A proline in a loop of the target, a Crp/Fnr family transcriptional regulator from Gammaproteobacteria, sits ringed by side chains of a 73-residue helical minibinder. All structures and binding outcomes described here come from computation, not measurement.

Target sequence: MQKNKAASNCVKCVLAKQCVPSGMPANKLFRFENIVQTNIPYKMGEALFQQHTETSFLYVVKTGSFKTKMISPHGTEHVHNFFLPGEVIGLDSVGLGMTLNSADALEASLACKIDYPSLRMLRKEFPTLSDFSVKLYSTALASMSRVQNIISLQSASSRLAAFLILYHSRISSSNLQSSSFQLPMTRQDIASHLGLAVETVSRSFSKLIDTGCINKDGRKIQILELKKLEQLANSSAR

Starting binder: SSWLALAKAYFLAAWRIAEGLDAGDDVDEVLERGRRQVFRQIDRQPGYSEEAKERAKREVDEILEFVRRRANS

The two are predicted to dock like this:
């Protein structure tokens, strides 16, 4: 039996408005809290789960970030997606009872672990949880489609530009006021995600810097000219 | 690249299989529909060799066998 404490209460959570139980009445949130293990810490590089493992859990990113990856039929690792605070990991796995990919922390992170069988039972009692589930799957498909559109772009600099715009918008929708943000993943992760060689990603960053679109200081990115970056993202040249 | 299209196909199949099983639909029919969907997408991937496609199909069948055993237990 899992018991949540007041300090980890979902009512006070920074993500309360966008999280799984957001449509539940506040006086009923303890029902959701009883099926969740909150604020589980992960170190940089630590696995949330491994590919092809039995599972019954969904995970919500509370702080930090994660990536998912899969060994392709070619035997190579491909980075599927990055997950930011408020986003849910494991949607493709829990219904099957087996993970289809691995998930790793990109930085020191906190995640909330939801017992999926218990969530299924709770959905029968609270229709808003069922509506939210449809929203989660639809949002995940839309996100994958946006990445598909990115990797269809002809030039590497267009792919990188589109990626930065999309990533920035995801940060902005959760909590942001700045054109500056951190990229917690490696250039190798970005390269894998975008279907590019690492050297090509490096050259593309240099091009975006040289054209005045962005500034880069270590892992920190500042978008200097959003319209210009958007034009590059929409370019079919090169 | 073709891997993202395949990953998306796996995701959609997983979602539809889970919905069918939750609804109490016939296990064999649900799994066969999911199998056909994923195999079709595997076959359509231009960047994969025939050997890689066959490997992917074997992995899909292993996952579906796992699901079948759980659904019947």
């Amino acid at each position: 039996m899992q018991k949540n404490k007041a300090a980890s209460n979902c009512v006070k959570c920074v993500l309360a408005k966008q999280c799984v139980p957001s449509g539940m009445p506040a006086n009923k949130l303890f029902r959701f809290e009883n099926i969740v293990q909150t604020n589980i810490p992960y170190k940089m590089g630590e696995a949330l789960f491994q590919q092809h493992t039995e599972t019954s859990f969904l995970y919500v990113v509370k702080t930090g970030s994660f990536k998912t990856k899969m060994i392709s039929p070619h035997g190579t690792e491909h980075v599927h997606n990055f997950f930011l605070p408020g986003e849910v990991i494991g949607l493709d796995s829990v219904g099957l009872g087996m993970t289809l990919n691995s998930a790793d922390a990109l930085e020191a992170s906190l995640a909330c672990k939801i017992d999926y069988p218990s969530l299924r039972m709770l959905r029968k009692e609270f229709p808003t949880l069922s509506d939210f589930s449809v929203k989660l799957y639809s949002t995940a498909l839309a996100s994958m489609s946006r990445v598909q559109n990115i990797i269809s772009l002809q030039s590497a600099s267009s792919r990188l530009a589109a990626f930065l715009i999309l990533y920035h918008s995801r940060i902005s929708s959760s909590n942001l006021q700045s054109s500056s943000f951190q990229l917690p993943m490696t250039r190798q992760d970005i390269a894998s995600h975008l279907g590019l060689a690492v050297e090509t990603v490096s050259r593309s960053f240099s091009k975006l810097i040289d054209t005045g679109c962005i500034n880069k200081d270590g892992r920190k990115i500042q978008i200097l000219e959003l319209k210009k970056l958007e034009q590059l993202a929409n370019s079919s040249a090169r | 690249s073709s891997w993202l299209a395949l990953a998306k196909a796996y995701f959609l199949a997983a979602w539809r299989i889970a919905e069918g099983l939750d609804a109490g639909d016939d296990v064999d029919e649900v799994l066969e529909r999911g199998r056909r969907q994923v195999f079709r997408q595997i076959d359509r991937q231009p960047g994969y060799s025939e050997e890689a496609k066959e490997r992917a199909k074997r992995e899909v069948d292993e996952i579906l066998e796992f699901v079948r055993r759980r659904a019947n237990s």

That proline is target P73. Nearby, the binder's first helix lies across the site, setting F11 against target L91, D92, Y137, A140, L141 and M144.

## Positions 10 and 14

What does Y10L+A14K do to the starting design?

It is predicted to destabilize the complex greatly. Binder Y10 originally rests on target M70, and A14 on target D92 and L96. The mutant cannot be placed reliably, so crowding by the long lysine is only a possible explanation.

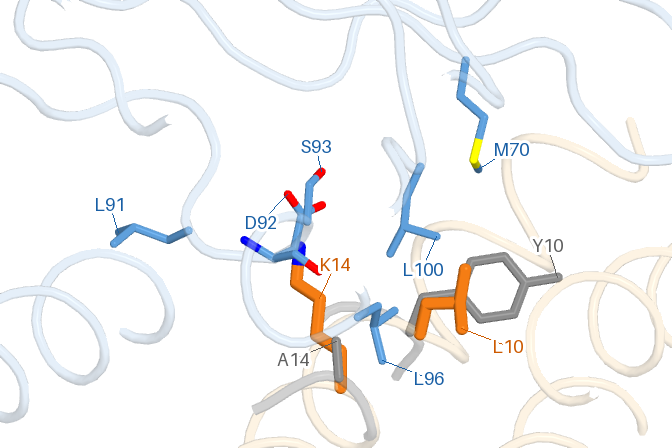
Y10L+A14K is overlaid on the earlier pose near target M70, D92 and L96, with old side chains gray, new ones orange and target residues blue. Here and below, any dashes link polar atoms that lie close in one sampled model; some don't hold up in repeat predictions, and the text doesn't count them.

## Positions 12, 14 and 52

How does L12A+A14L+A52F fare?

Predicted affinity is far lower, and the binding geometry is uncertain. The mutations shorten the leucine that meets target L141 and enlarge alanines facing target D92, L96 and P73. Lost packing or excess bulk could be responsible.

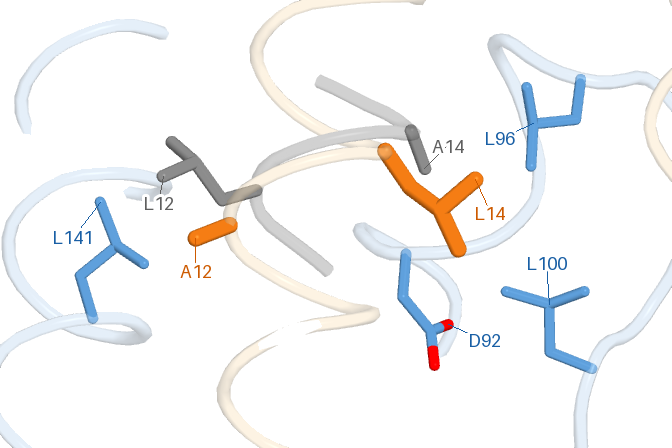
L12A and A14L are shown with target D92, L96 and L141.

## Positions 8 and 10

What follows from K8Q+Y10F?

Predicted affinity is about the same. Binder Q8 keeps target M144 and the hydrogen bond to S145 but loses L141 and Q148, while F10 leaves target M70. A new hydrogen bond from binder E59 to target H52 may compensate. Neither mutation is kept.

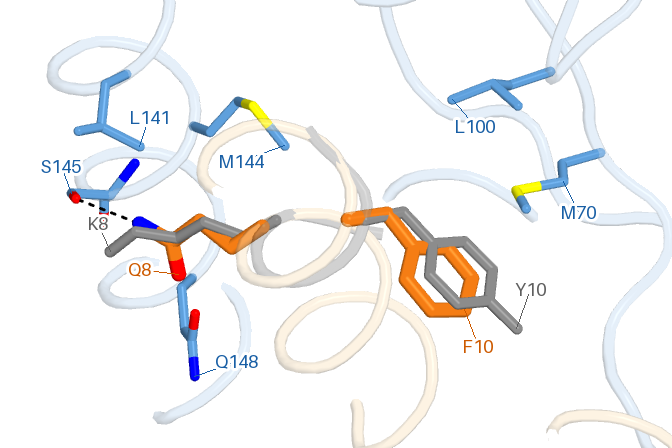
K8Q+Y10F is shown with target M70, M144, S145 and Q148.

## Positions 4, 5 and 70

How does the complex respond to L4K+A5G+R70E?

A large destabilization is predicted, with no dependable pose. Binder L4 starts against target V147, Q148 and I151, whereas A5 and R70 only graze the target. Lysine may suit that patch poorly, glycine may loosen the helix, or glutamate may repel target E54.

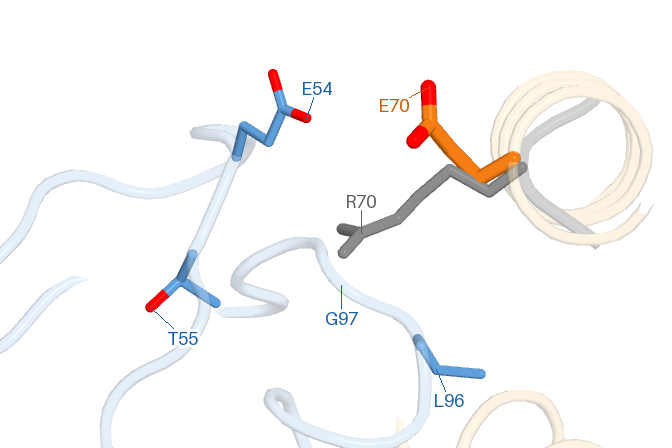
R70E is overlaid on the earlier pose near target E54, L96 and G97.

## Positions 5, 55 and 70

Does A5L+R55S+R70Q change predicted affinity?

It hardly does. Binder S55 loses arginine's hydrogen bond to the target P73 backbone, L5 finds no lasting partner, and Q70 just brushes target E54. The backbone bond appears dispensable, though new packing elsewhere may offset its loss. The starting design stays.

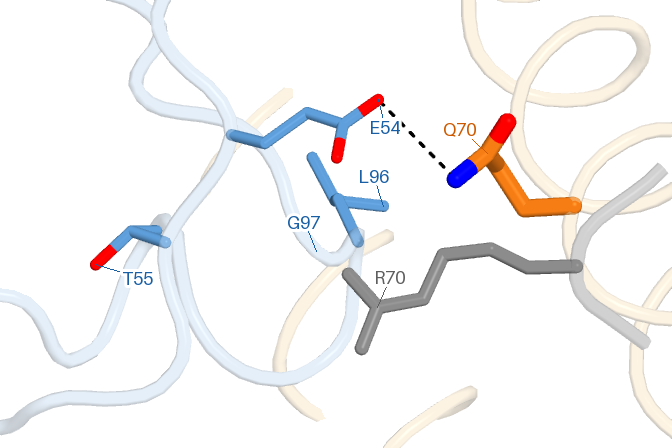
R70Q is shown with target E54, T55, L96 and G97.

## Positions 17 and 67

What is the effect of I17L+V67I?

Predicted affinity falls sharply. Both original side chains lean on target L96, from different binder helices. The replacements are just as hydrophobic, which suggests that shape matters here, although there is no reliable pose to confirm it.

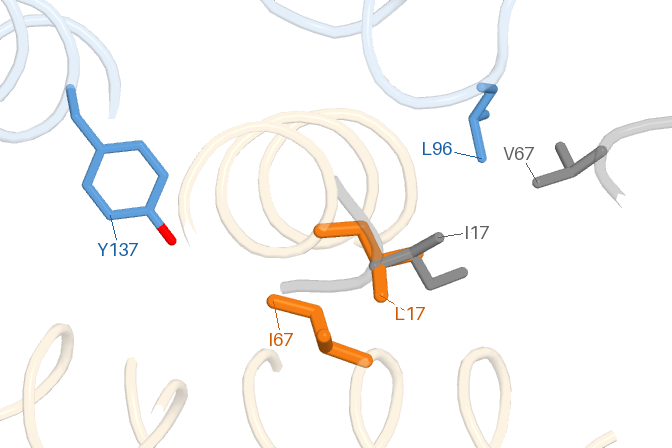
I17L+V67I is shown with target L96 and Y137.

## Positions 8, 55 and 63

Where does K8Y+R55Y+I63L leave the complex?

Its predicted stability is essentially unchanged. Binder Y8 lies against target L141 and M144, Y55 against target P73, and L63 against target M98. Packing may substitute for the hydrogen bonds that K8 and R55 give up. None of these mutations is retained.

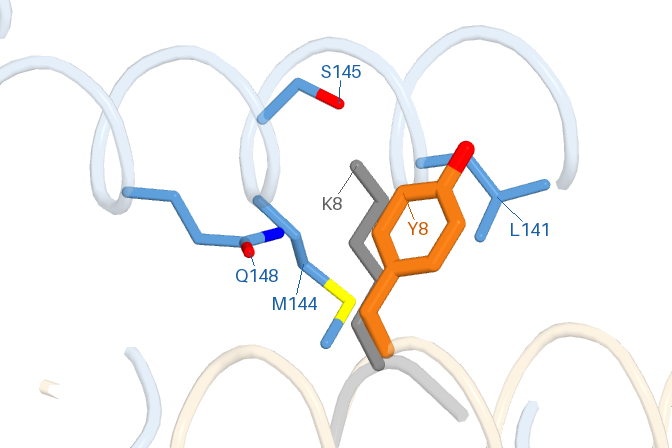
K8Y is shown with target L141, M144, S145 and Q148.

## Positions 47 and 67

What happens with G47L+V67M?

The pair is predicted to destabilize the complex severely, leaving its arrangement unclear. In the starting design, the backbone of binder G47 hydrogen-bonds to target H74, and V67 meets target L96. Leucine may restrict a loop that relies on glycine's flexibility, or methionine may fit poorly where valine sits.

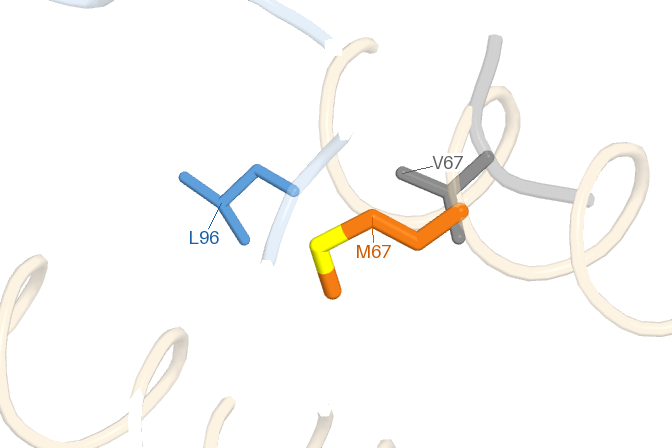
V67M is shown with target L96.

## Positions 4 and 14

How does L4V+A14E compare with the starting design?

Its predicted affinity is much lower, and no trustworthy pose emerges. Glutamate would bring bulk and negative charge beside target D92, a plausible conflict. Valine may also fall short of the target helix that binder L4 reaches.

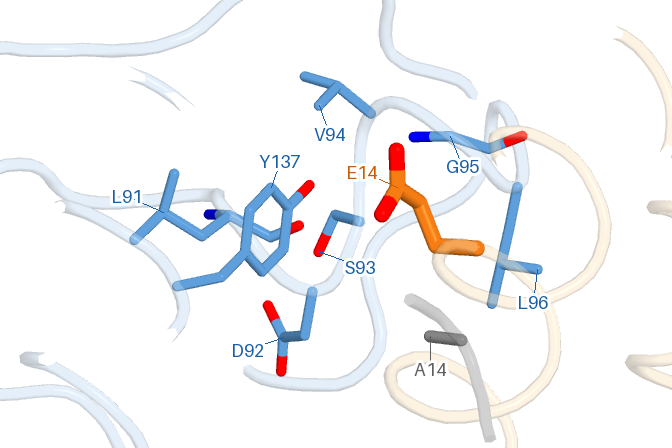
A14E is overlaid on the earlier pose near target D92, G95 and L96.

## Positions 14, 18 and 70

What does A14G+A18D+R70K do?

It is predicted to stabilize the complex and becomes the best design so far. Binder D18 keeps alanine's contact with target G95 and adds a hydrogen bond to target Y116 and a salt bridge to R120. Binder D22 gains a salt bridge to target K124, while G14 and K70 touch the target only lightly. An acid facing this basic patch is the likeliest benefit, though it is not tested alone. All three mutations carry forward.

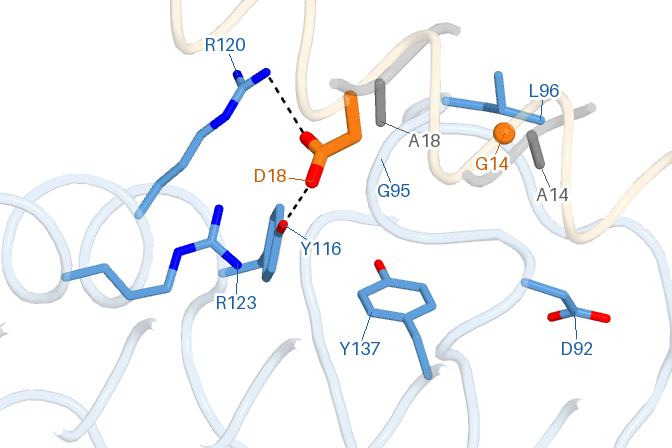
A14G and A18D are shown with target G95, L96, Y116 and R120.

## Positions 15, 18 and 55

What comes of W15Y+D18A+R55E?

Predicted affinity is lower than for the best design so far. Binder A18 loses the bonds to target Y116 and R120, Y15 keeps target Y137 but loses L141, and E55 no longer hydrogen-bonds to target P73. This fits a useful role for D18 without isolating it.

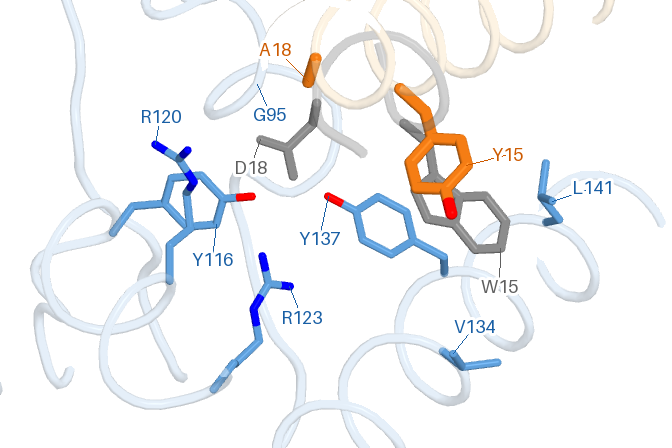
W15Y and D18A are shown with target Y116, R120, Y137 and L141.

## Positions 21, 47 and 48

Which way does L21K+G47A+Y48F move predicted affinity?

It drops steeply. Binder K21 gains a hydrogen bond to the target G95 backbone, but A47 and F48 let go of the target loop at P73 and H74. Some packing near K21 also disappears. These losses probably outweigh the gain.

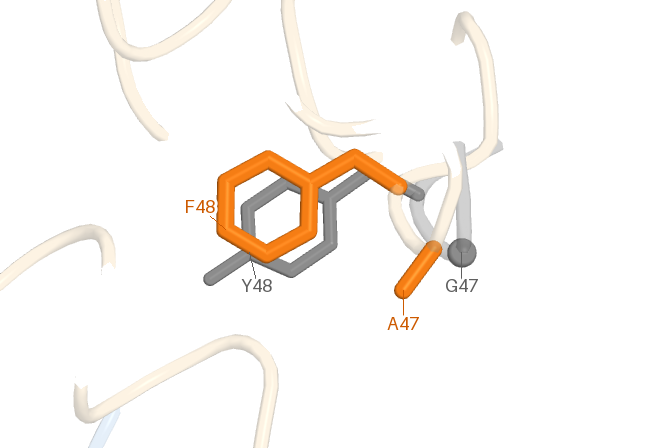
G47A and Y48F are shown with the old binder overlaid on the new pose and no target residue close enough to draw.

## Positions 3 and 4

How does W3D+L4R affect the complex?

Stabilization is predicted, making this the best design so far. Binder R4 keeps leucine's contact with target V147 and hydrogen-bonds to the backbones of target V79, H80 and H193. Where tryptophan lay against target H78 and H80, D3 hydrogen-bonds to H78 and touches S72. Arginine's reach and multiple donors plausibly suit backbone carbonyls, but either mutation may contribute, and both carry forward.

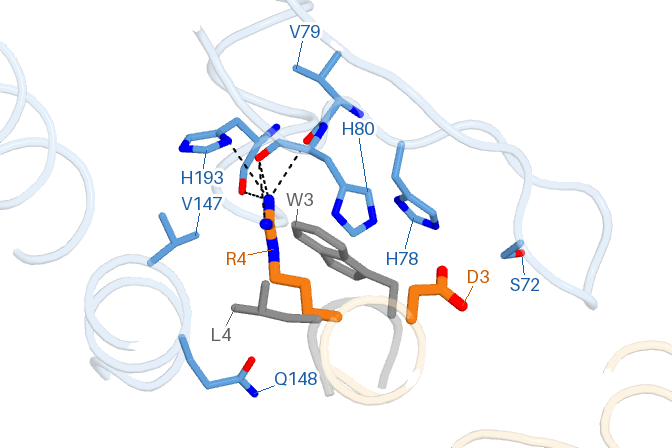
W3D+L4R is shown with target S72, H78, V79, H80 and H193.

## Positions 8 and 12

What results from K8E+L12I?

Predicted affinity holds about level, and the pair is not kept. Binder I12 meets target L141 as leucine does, while E8 loses that contact but retains target M144. Even charge reversal seems tolerable at position 8.

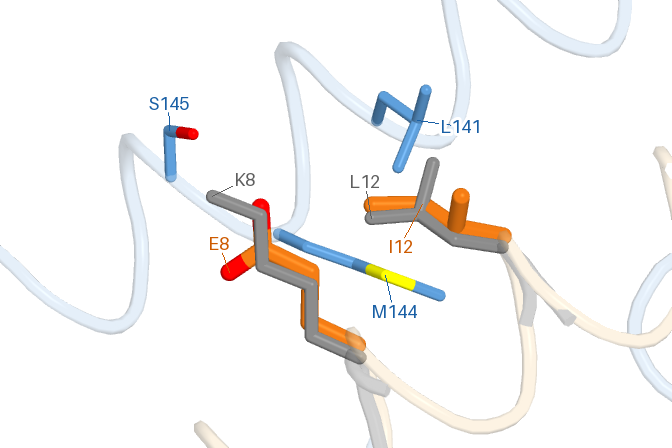
K8E+L12I is shown with target L141, M144 and S145.

## Positions 5, 56 and 59

How does a design with A5R+A56R+E59M perform?

Its predicted affinity is far lower, and its placement is unresolved. Binder A56 normally sits against target P73, where arginine may not fit, and methionine cannot reproduce the hydrogen bond from E59 to target H52. Either could explain the drop.

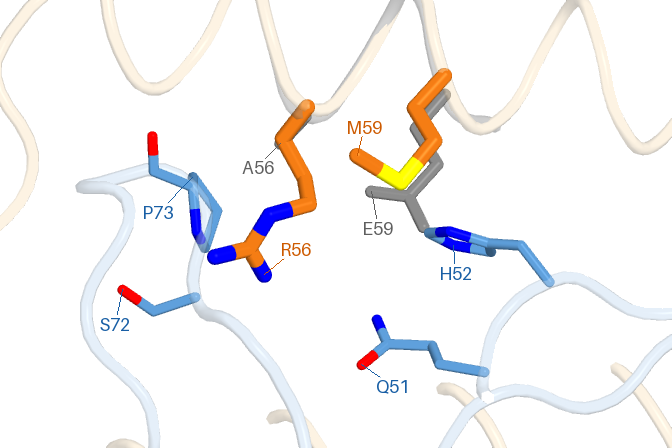
A56R and E59M are overlaid on the earlier pose near target H52 and P73.

## Positions 7, 14 and 22

What does A7L+G14I+D22Q bring?

It is predicted to destabilize the complex. Binder I14 reaches target D92 and L96, and Q22 trades the salt bridge with target K124 for hydrogen bonds to R123 and the R120 backbone. Binder L7 meets target H80 instead of M70, while R4 loses its packing against target H80 and V147. Lost charge pairing and displacement of R4 are both plausible costs.

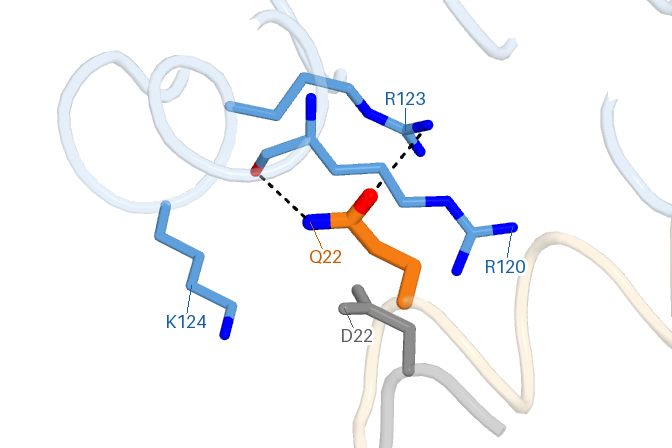
D22Q is shown with target R120, R123 and K124.

## What the target wants

The best design overall carries W3D+L4R+A14G+A18D+R70K, and its predicted affinity is far higher than that of the starting binder.

Final binder: SSDRALAKAYFLAGWRIDEGLDAGDDVDEVLERGRRQVFRQIDRQPGYSEEAKERAKREVDEILEFVRRKANS

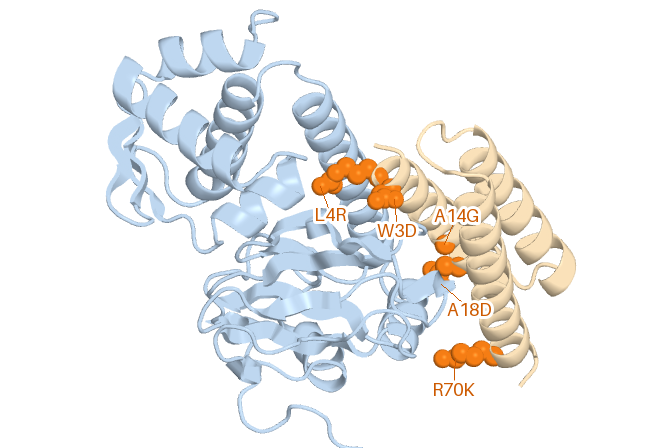
The final complex is shown with the target pale blue, the binder pale orange and the side chains changed from the start as orange spheres.

The predictions favor a first helix with a hydrophobic middle and charged ends. Binder F11, never varied, joins L12 and W15 on the surface around target Y137 and L141. At one end, acidic D18 and D22 pair with target R120, R123 and K124. At the other, D3 and R4 hydrogen-bond to the target strand from H78 to H80. Binder positions 8 and 55 appear to accept varied side chains.

The predictions also favor glycine or alanine at binder position 14, I17 and V67 near target L96, and G47, Y48 and small residues at 52 and 56 around target P73. Adding bulk or changing shape at these positions accompanies lower predicted affinity and is best avoided, although each such mutation is tested only alongside others.